Single changes in a minibinder against a helix-turn-helix DNA binding domain protein

The target is a helix-turn-helix DNA binding domain protein.

Target sequence: MLSTGATISRTVENLLAIMVSEDRDRLAGSTVRRVYSEKLKALATHLGVSEAYLPRKIQAGTWDAKELDQLAEFFEMWPGDFVPGPGDAETETEKA

Starting binder sequence: RRVLRRLFRDPDVQRQIRRAQERSPRAREAYRELRRVYDRGGTSAQLKWATAGFVAALVMGLPGPEADEIAEKFVEAIADN

All structures and effects on binding described here are computed rather than measured, and may be mistaken.

The first mutant, K73Y, leaves predicted binding unchanged relative to the starting binder, which serves as the reference. Position 73 lies in the binder's fifth helix, and neither the charged lysine nor the aromatic tyrosine keeps a lasting contact with the target. Elsewhere, binder R26 comes near the like-charged target R10, at no evident cost. The change is not kept.

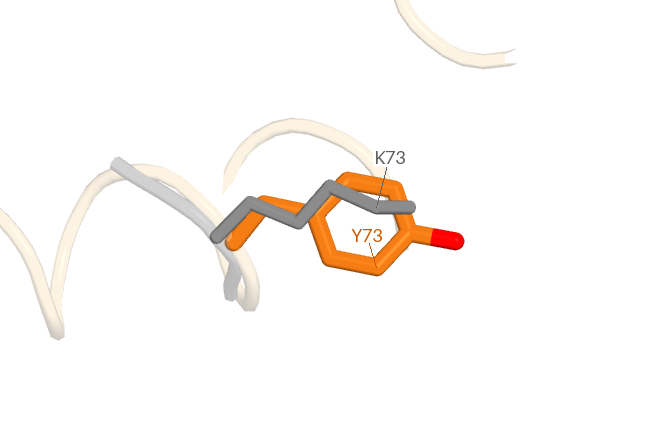
K73Y, with the old side chain in gray and the new one in orange; target residues, blue in these close-ups, are too distant to appear. Only one of the repeated predictions is pictured each time, with dashes for its possible hydrogen bonds; the text goes by what most predictions agree on, which may be fewer bonds.

With E29Q, in the third helix of the binder, the prediction again stays about level. Replacing the carboxylate with an amide removes a negative charge while preserving size, but neither residue engages the target steadily. Binder R26 approaches target R10 here too. The reference retains E29.

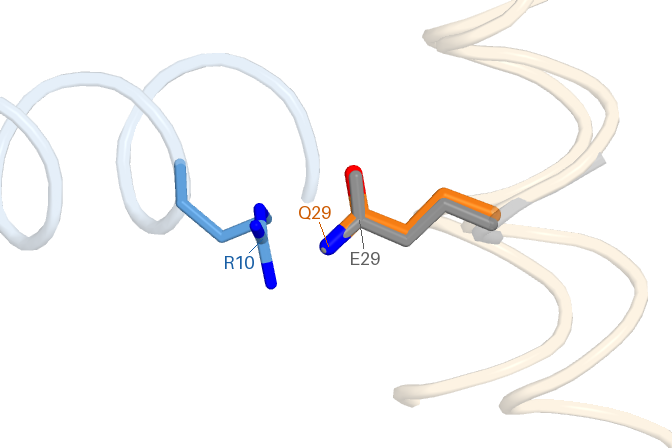
E29Q, shown with target R10.

E72D is expected to bind about as well as the reference. From the fifth helix, binder E72 hydrogen bonds to the backbone of target V32 and rests against that residue. The shorter aspartate preserves both interactions, and binder V75 gains a contact with target L27. Either acidic side chain seems able to reach the backbone, and the glutamate stays.

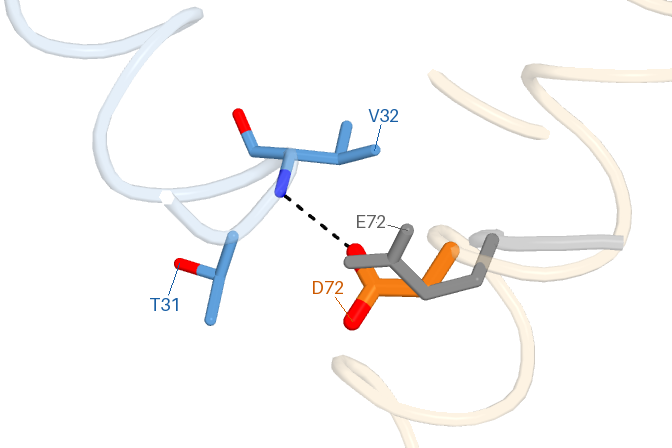
E72D, shown with target T31 and V32.

A56D is predicted to weaken binding greatly. Binder A56, in the fourth helix, sits against target E13 and Y36. Aspartate still touches both and adds a hydrogen bond to Y36, but it places a negative charge beside that of E13. Binder V55 also loses target A17, and binder I78 loses target I18. Charge repulsion and extra bulk in a close-fitting site probably outweigh the new hydrogen bond, and the change is dropped.

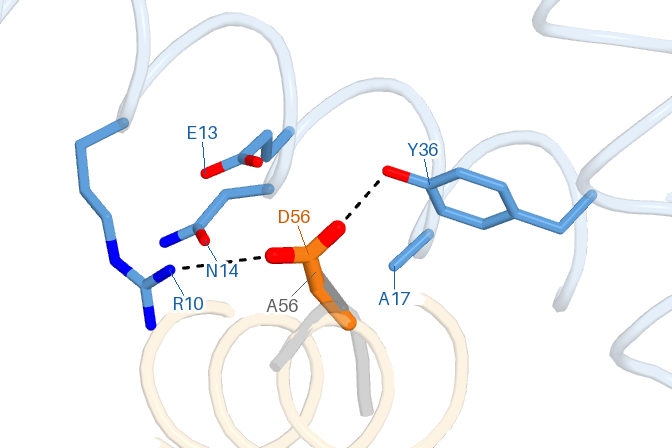
A56D, shown with target R10, E13, N14, A17 and Y36.

N81L comes out ahead in the prediction. This is the binder's C-terminal residue, just past the fifth helix, and neither the polar asparagine nor the hydrophobic leucine makes a stable contact with the target. The only interface difference of note is that binder I78 no longer touches target I18, so the contacts do not explain the gain. The N81L mutant becomes the reference.

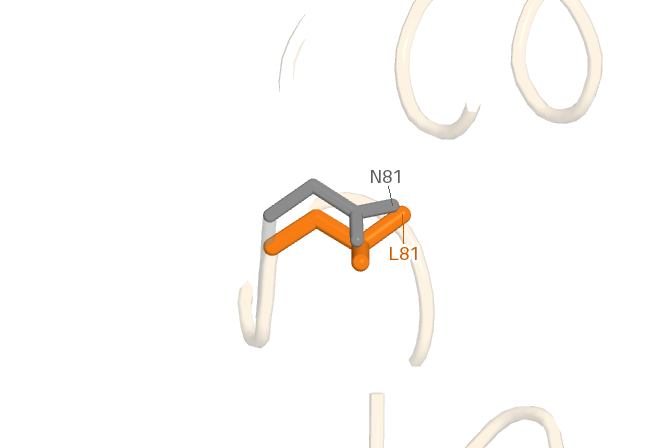
N81L, with no target residue near enough to be drawn.

With E72M, the modelled interface deteriorates. In the current reference, binder E72 lies against target T31 and V32 and hydrogen bonds to the V32 backbone. Methionine keeps only the side-by-side contact with V32. Since aspartate preserves the hydrogen bond and is tolerated, the likely requirement here is a good acceptor for the target's backbone, which a thioether supplies poorly. E72 is retained.

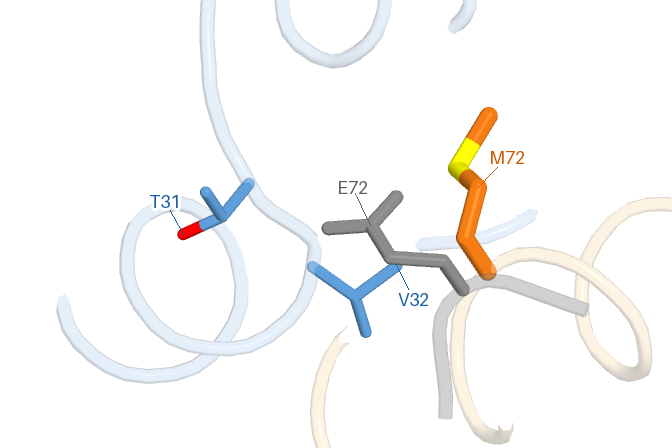
E72M, shown with target T31 and V32.

W49M is expected to be a weaker binder than the reference. Binder W49, in the fourth helix, spreads across target T11, N14, L15 and I18 and makes a backbone hydrogen bond with N14. Methionine touches only N14, and the hydrogen bond disappears. A slim, flexible side chain apparently cannot cover this stretch of target helix as the broad indole ring does, and the change is discarded.

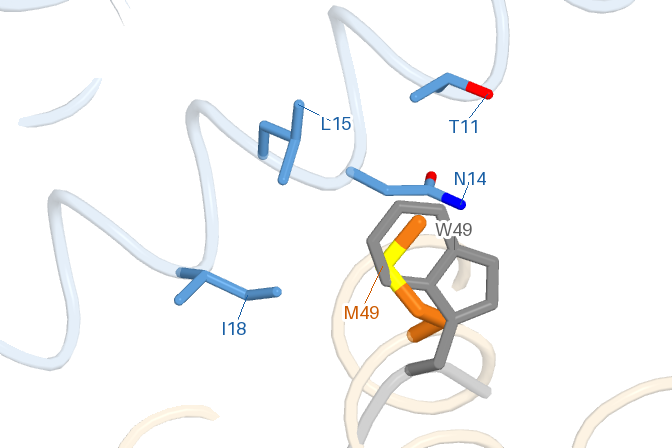
W49M, shown with target T11, N14, L15 and I18.

For L62V, predicted binding is reduced. Binder L62 lies in the loop between the fourth and fifth helices and forms a backbone hydrogen bond with target R33, which valine also makes. Binder R26 moves near target R10, but the same approach accompanies K73Y and E29Q without penalty. The contacts therefore offer no clear cause, although a shorter, β-branched residue may suit the loop less well. Leucine stays.

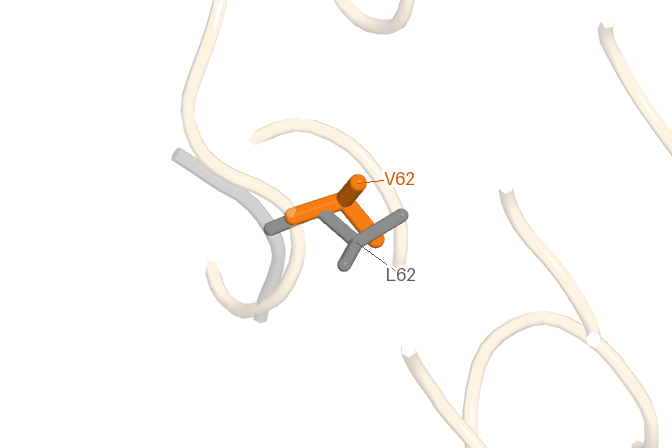
L62V, with no target residue close enough to appear.

V55I makes no appreciable difference to the prediction. Binder V55, in the fourth helix, meets the small side chain of target A17, and isoleucine does the same. The site seems to have room for another methylene group without offering it a new partner. The reference keeps valine.

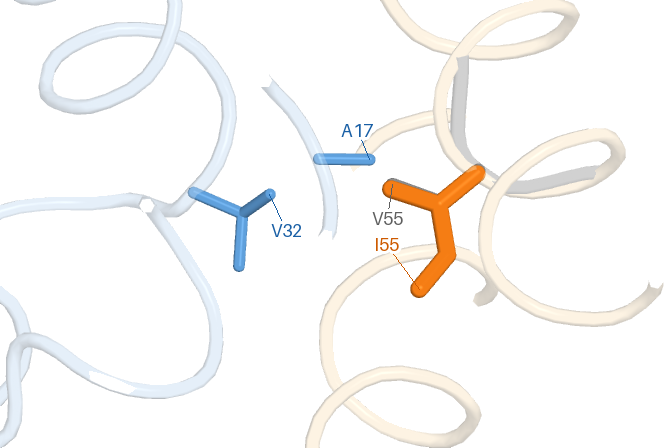
V55I, shown with target A17 and V32.

Predicted binding is likewise unaffected by D39E. The change lengthens an acidic side chain in the binder's third helix, where neither residue has a persistent partner on the target. Binder R26 is once more found near target R10. The change is not adopted.

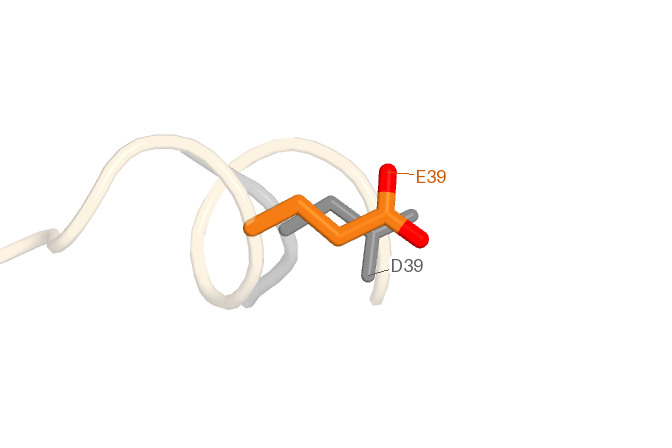
D39E, with no target residue within the view.

M60Y falls far behind the reference in the prediction. Binder M60, near the end of the fourth helix, lies against target Y36. Tyrosine gives up that contact and instead meets target P55 and I58, hydrogen bonding to the P55 backbone. The rigid ring presumably cannot settle where the flexible methionine does, and its new partners do not appear to compensate for leaving Y36. Methionine is kept.

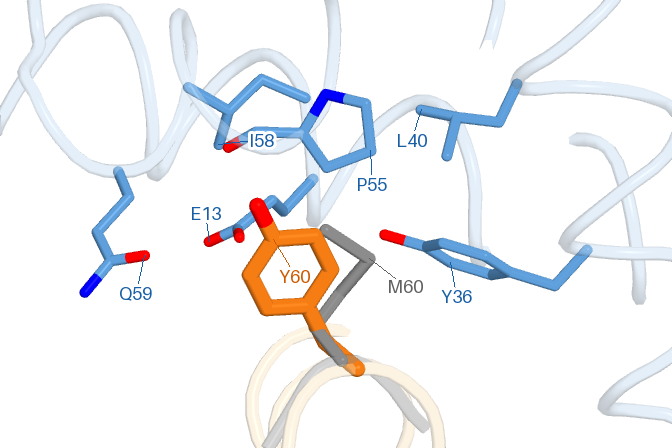
M60Y, shown with target E13, Y36, L40, P55, I58 and Q59.

A71S is predicted neither to strengthen nor to weaken binding. Binder A71, in the fifth helix, fits against target V32, whereas serine only grazes it. The looser contact and added hydroxyl seem to cost little, perhaps because the side chain remains small and binder E72 and V75 also hold V32. The reference continues with alanine.

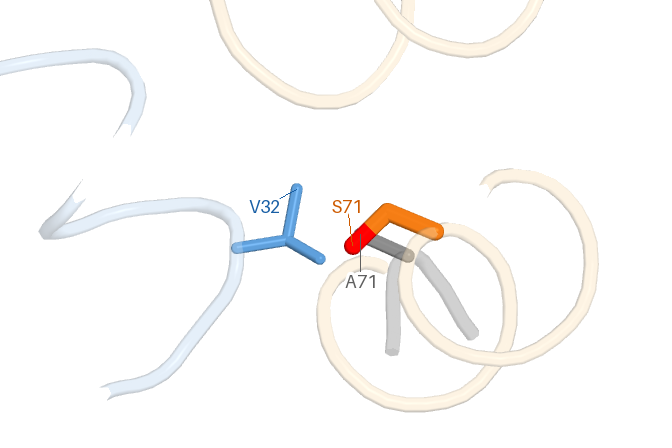
A71S, shown with target V32.

The modelled interface deteriorates sharply with V75Y. Binder V75, in the fifth helix, nestles against target S21 and V32. Tyrosine retains these contacts, extends to target A17, V20 and L27, and hydrogen bonds to the backbone at A17 and S21. However, binder K48 loses target I18 and binder V55 loses target A17. The large ring may wedge itself in at the expense of the fourth helix, so that a better-connected residue makes for a poorer overall fit. The change is rejected.

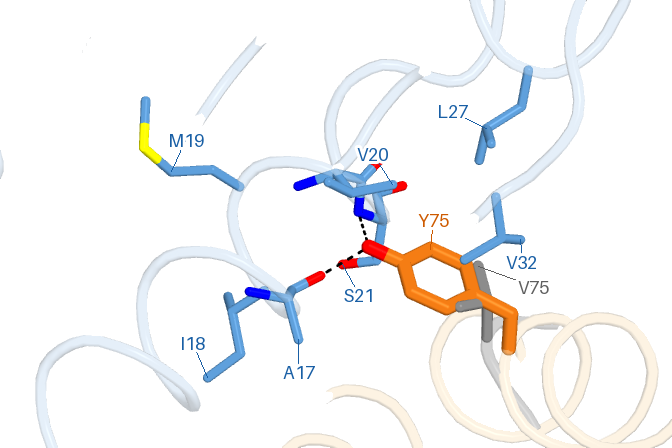
V75Y, shown with target A17, I18, M19, V20, S21, L27 and V32.

L7N is predicted to strengthen binding. Position 7 is in the binder's first helix, and neither leucine nor asparagine is in steady contact with the target. Exchanging a hydrophobic side chain for a polar one might influence the binder's own fold, but nothing at the interface accounts for the result. This mutant, carrying both L7N and N81L, becomes the reference.

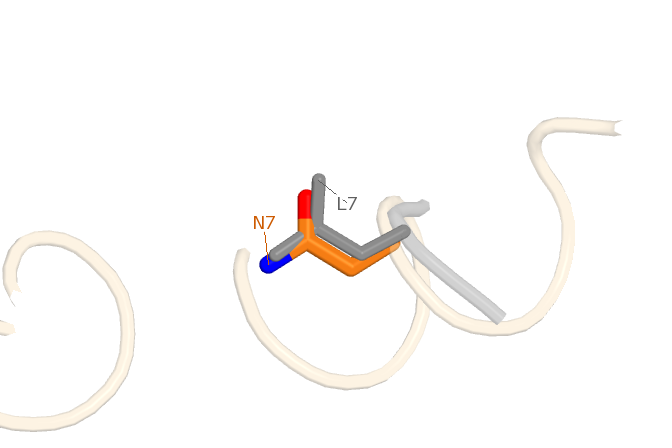
L7N, with no target residue near enough to be shown.

A79V comes out even with the new reference in the prediction. Binder A79, late in the fifth helix, only brushes target S21, and the larger valine makes fuller contact with it. At the same time binder K48 loses its contact with target I18. The two effects may offset each other, or both may be minor. Alanine is retained.

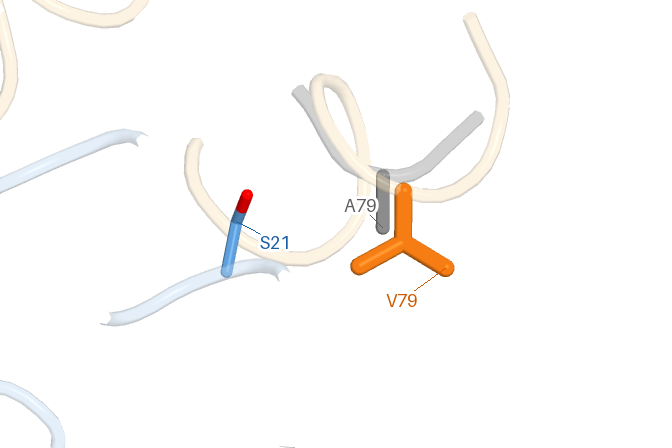
A79V, shown with target S21.

For V59I, predicted binding is essentially the same. Binder V59, in the fourth helix, lies against target R33 and Y36 and forms a backbone hydrogen bond with R33. Isoleucine preserves all of this and also reaches target V32. Both branched hydrophobic residues appear to fill the site adequately, and the change is not carried forward.

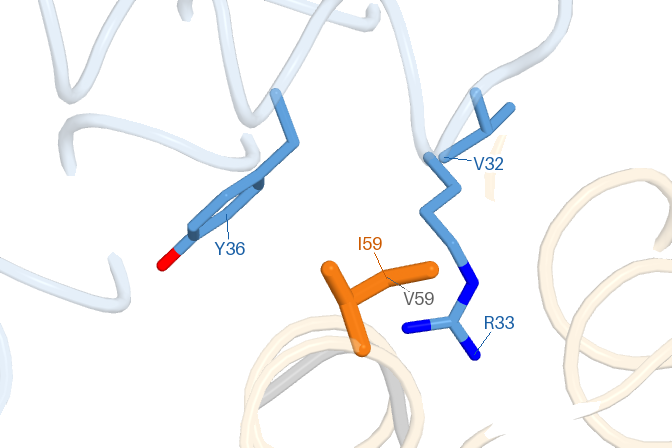
V59I, shown with target V32, R33 and Y36.

V59S, at the same position, is expected to give a weaker binder. Serine keeps the backbone hydrogen bond with target R33 and the contact with target Y36, but no longer presses against R33. Binder A56 gains a contact with Y36, while binder K48 loses target I18. Taken with V59I, this suggests that the position needs enough nonpolar bulk to lie along the arginine, and that the hydrogen bond alone is insufficient. Valine stays.

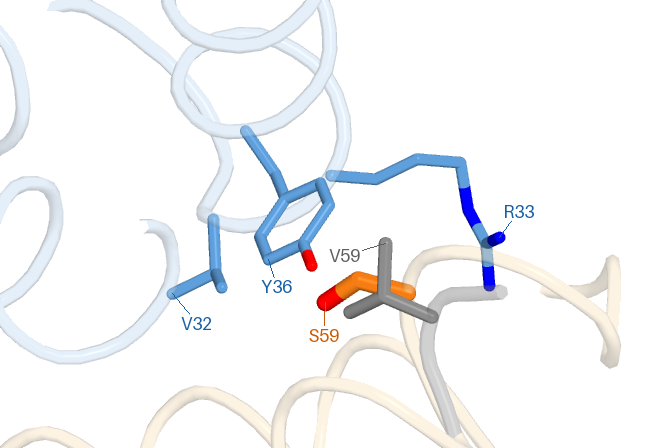
V59S, shown with target V32, R33 and Y36.

L58I leaves the modelled interface about as good as before. Binder L58, in the fourth helix, makes only glancing contact with target R33, as does isoleucine. Moving the branch point of so peripheral a side chain probably alters little that the target encounters. The reference keeps leucine.

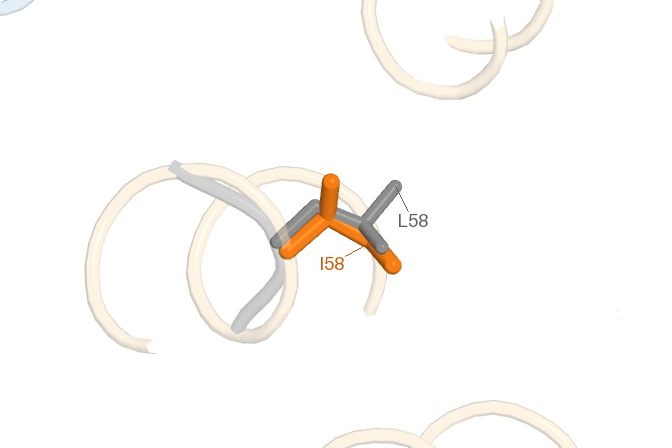
L58I, with no target residue close enough to be drawn.

W49M, now made in the reference that includes L7N, again comes out behind in the prediction. As before, methionine touches target N14 but gives up the tryptophan's contacts with target T11, L15 and I18, along with the backbone hydrogen bond to N14. The same loss in both backgrounds supports the inference that this surface calls for a large, flat side chain. W49 is retained.

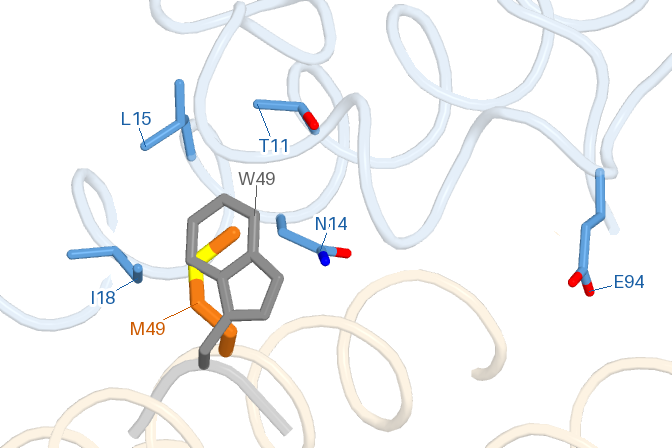
W49M in the L7N background, shown with target T11, N14, L15, I18 and E94.

The best design overall is the starting binder with N81L and L7N. It is predicted to bind far better than the start, and its interface is modelled with confidence, although neither changed residue makes a steady contact with the target.

Final binder sequence: RRVLRRNFRDPDVQRQIRRAQERSPRAREAYRELRRVYDRGGTSAQLKWATAGFVAALVMGLPGPEADEIAEKFVEAIADL

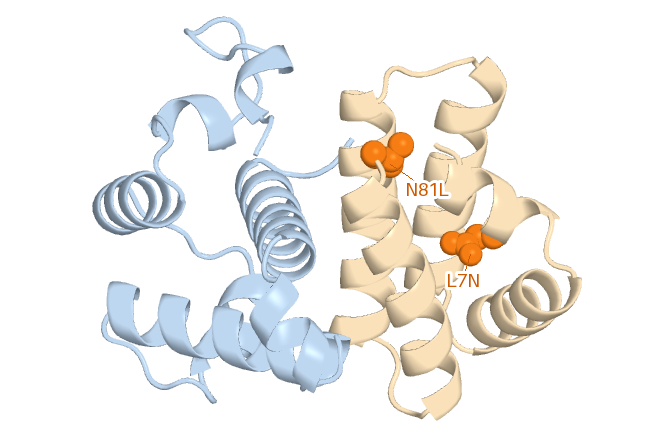
The final complex, with the target in pale blue, the binder in pale orange and the side chains that differ from the start as orange spheres.

The predictions favor a binder whose fourth and fifth helices fit closely against the target helix spanning T11 to S21 and against target V32, R33 and Y36. On the binder, they favor the broad ring of W49 over target T11, N14, L15 and I18; a small, uncharged residue at 56 beside target E13; valine or isoleucine at 55 and 59; a flexible methionine at 60 against target Y36; and a compact valine at 75 between target S21 and V32. Position 72 does well with either acidic residue bonding to the backbone of target V32, position 71 accepts alanine or serine, and leucine is preferred to valine at 62. The final model also has salt bridges from binder R26 to target E13 and from binder D68 to target R33, and contacts from binder K48 and A52 to target I18 and from binder I78 to target S21, none of them tested directly.

The predictions disfavor a negative charge at binder position 56, tyrosine at 60 or 75, smaller side chains such as methionine at 49 or serine at 59, and loss of the hydrogen bond acceptor at 72. The most damaging changes each add a hydrogen bond while displacing existing contacts, so preserving the fit appears to matter more than adding bonds. Away from the interface, the predictions favor N7 and L81, for reasons the contacts do not reveal.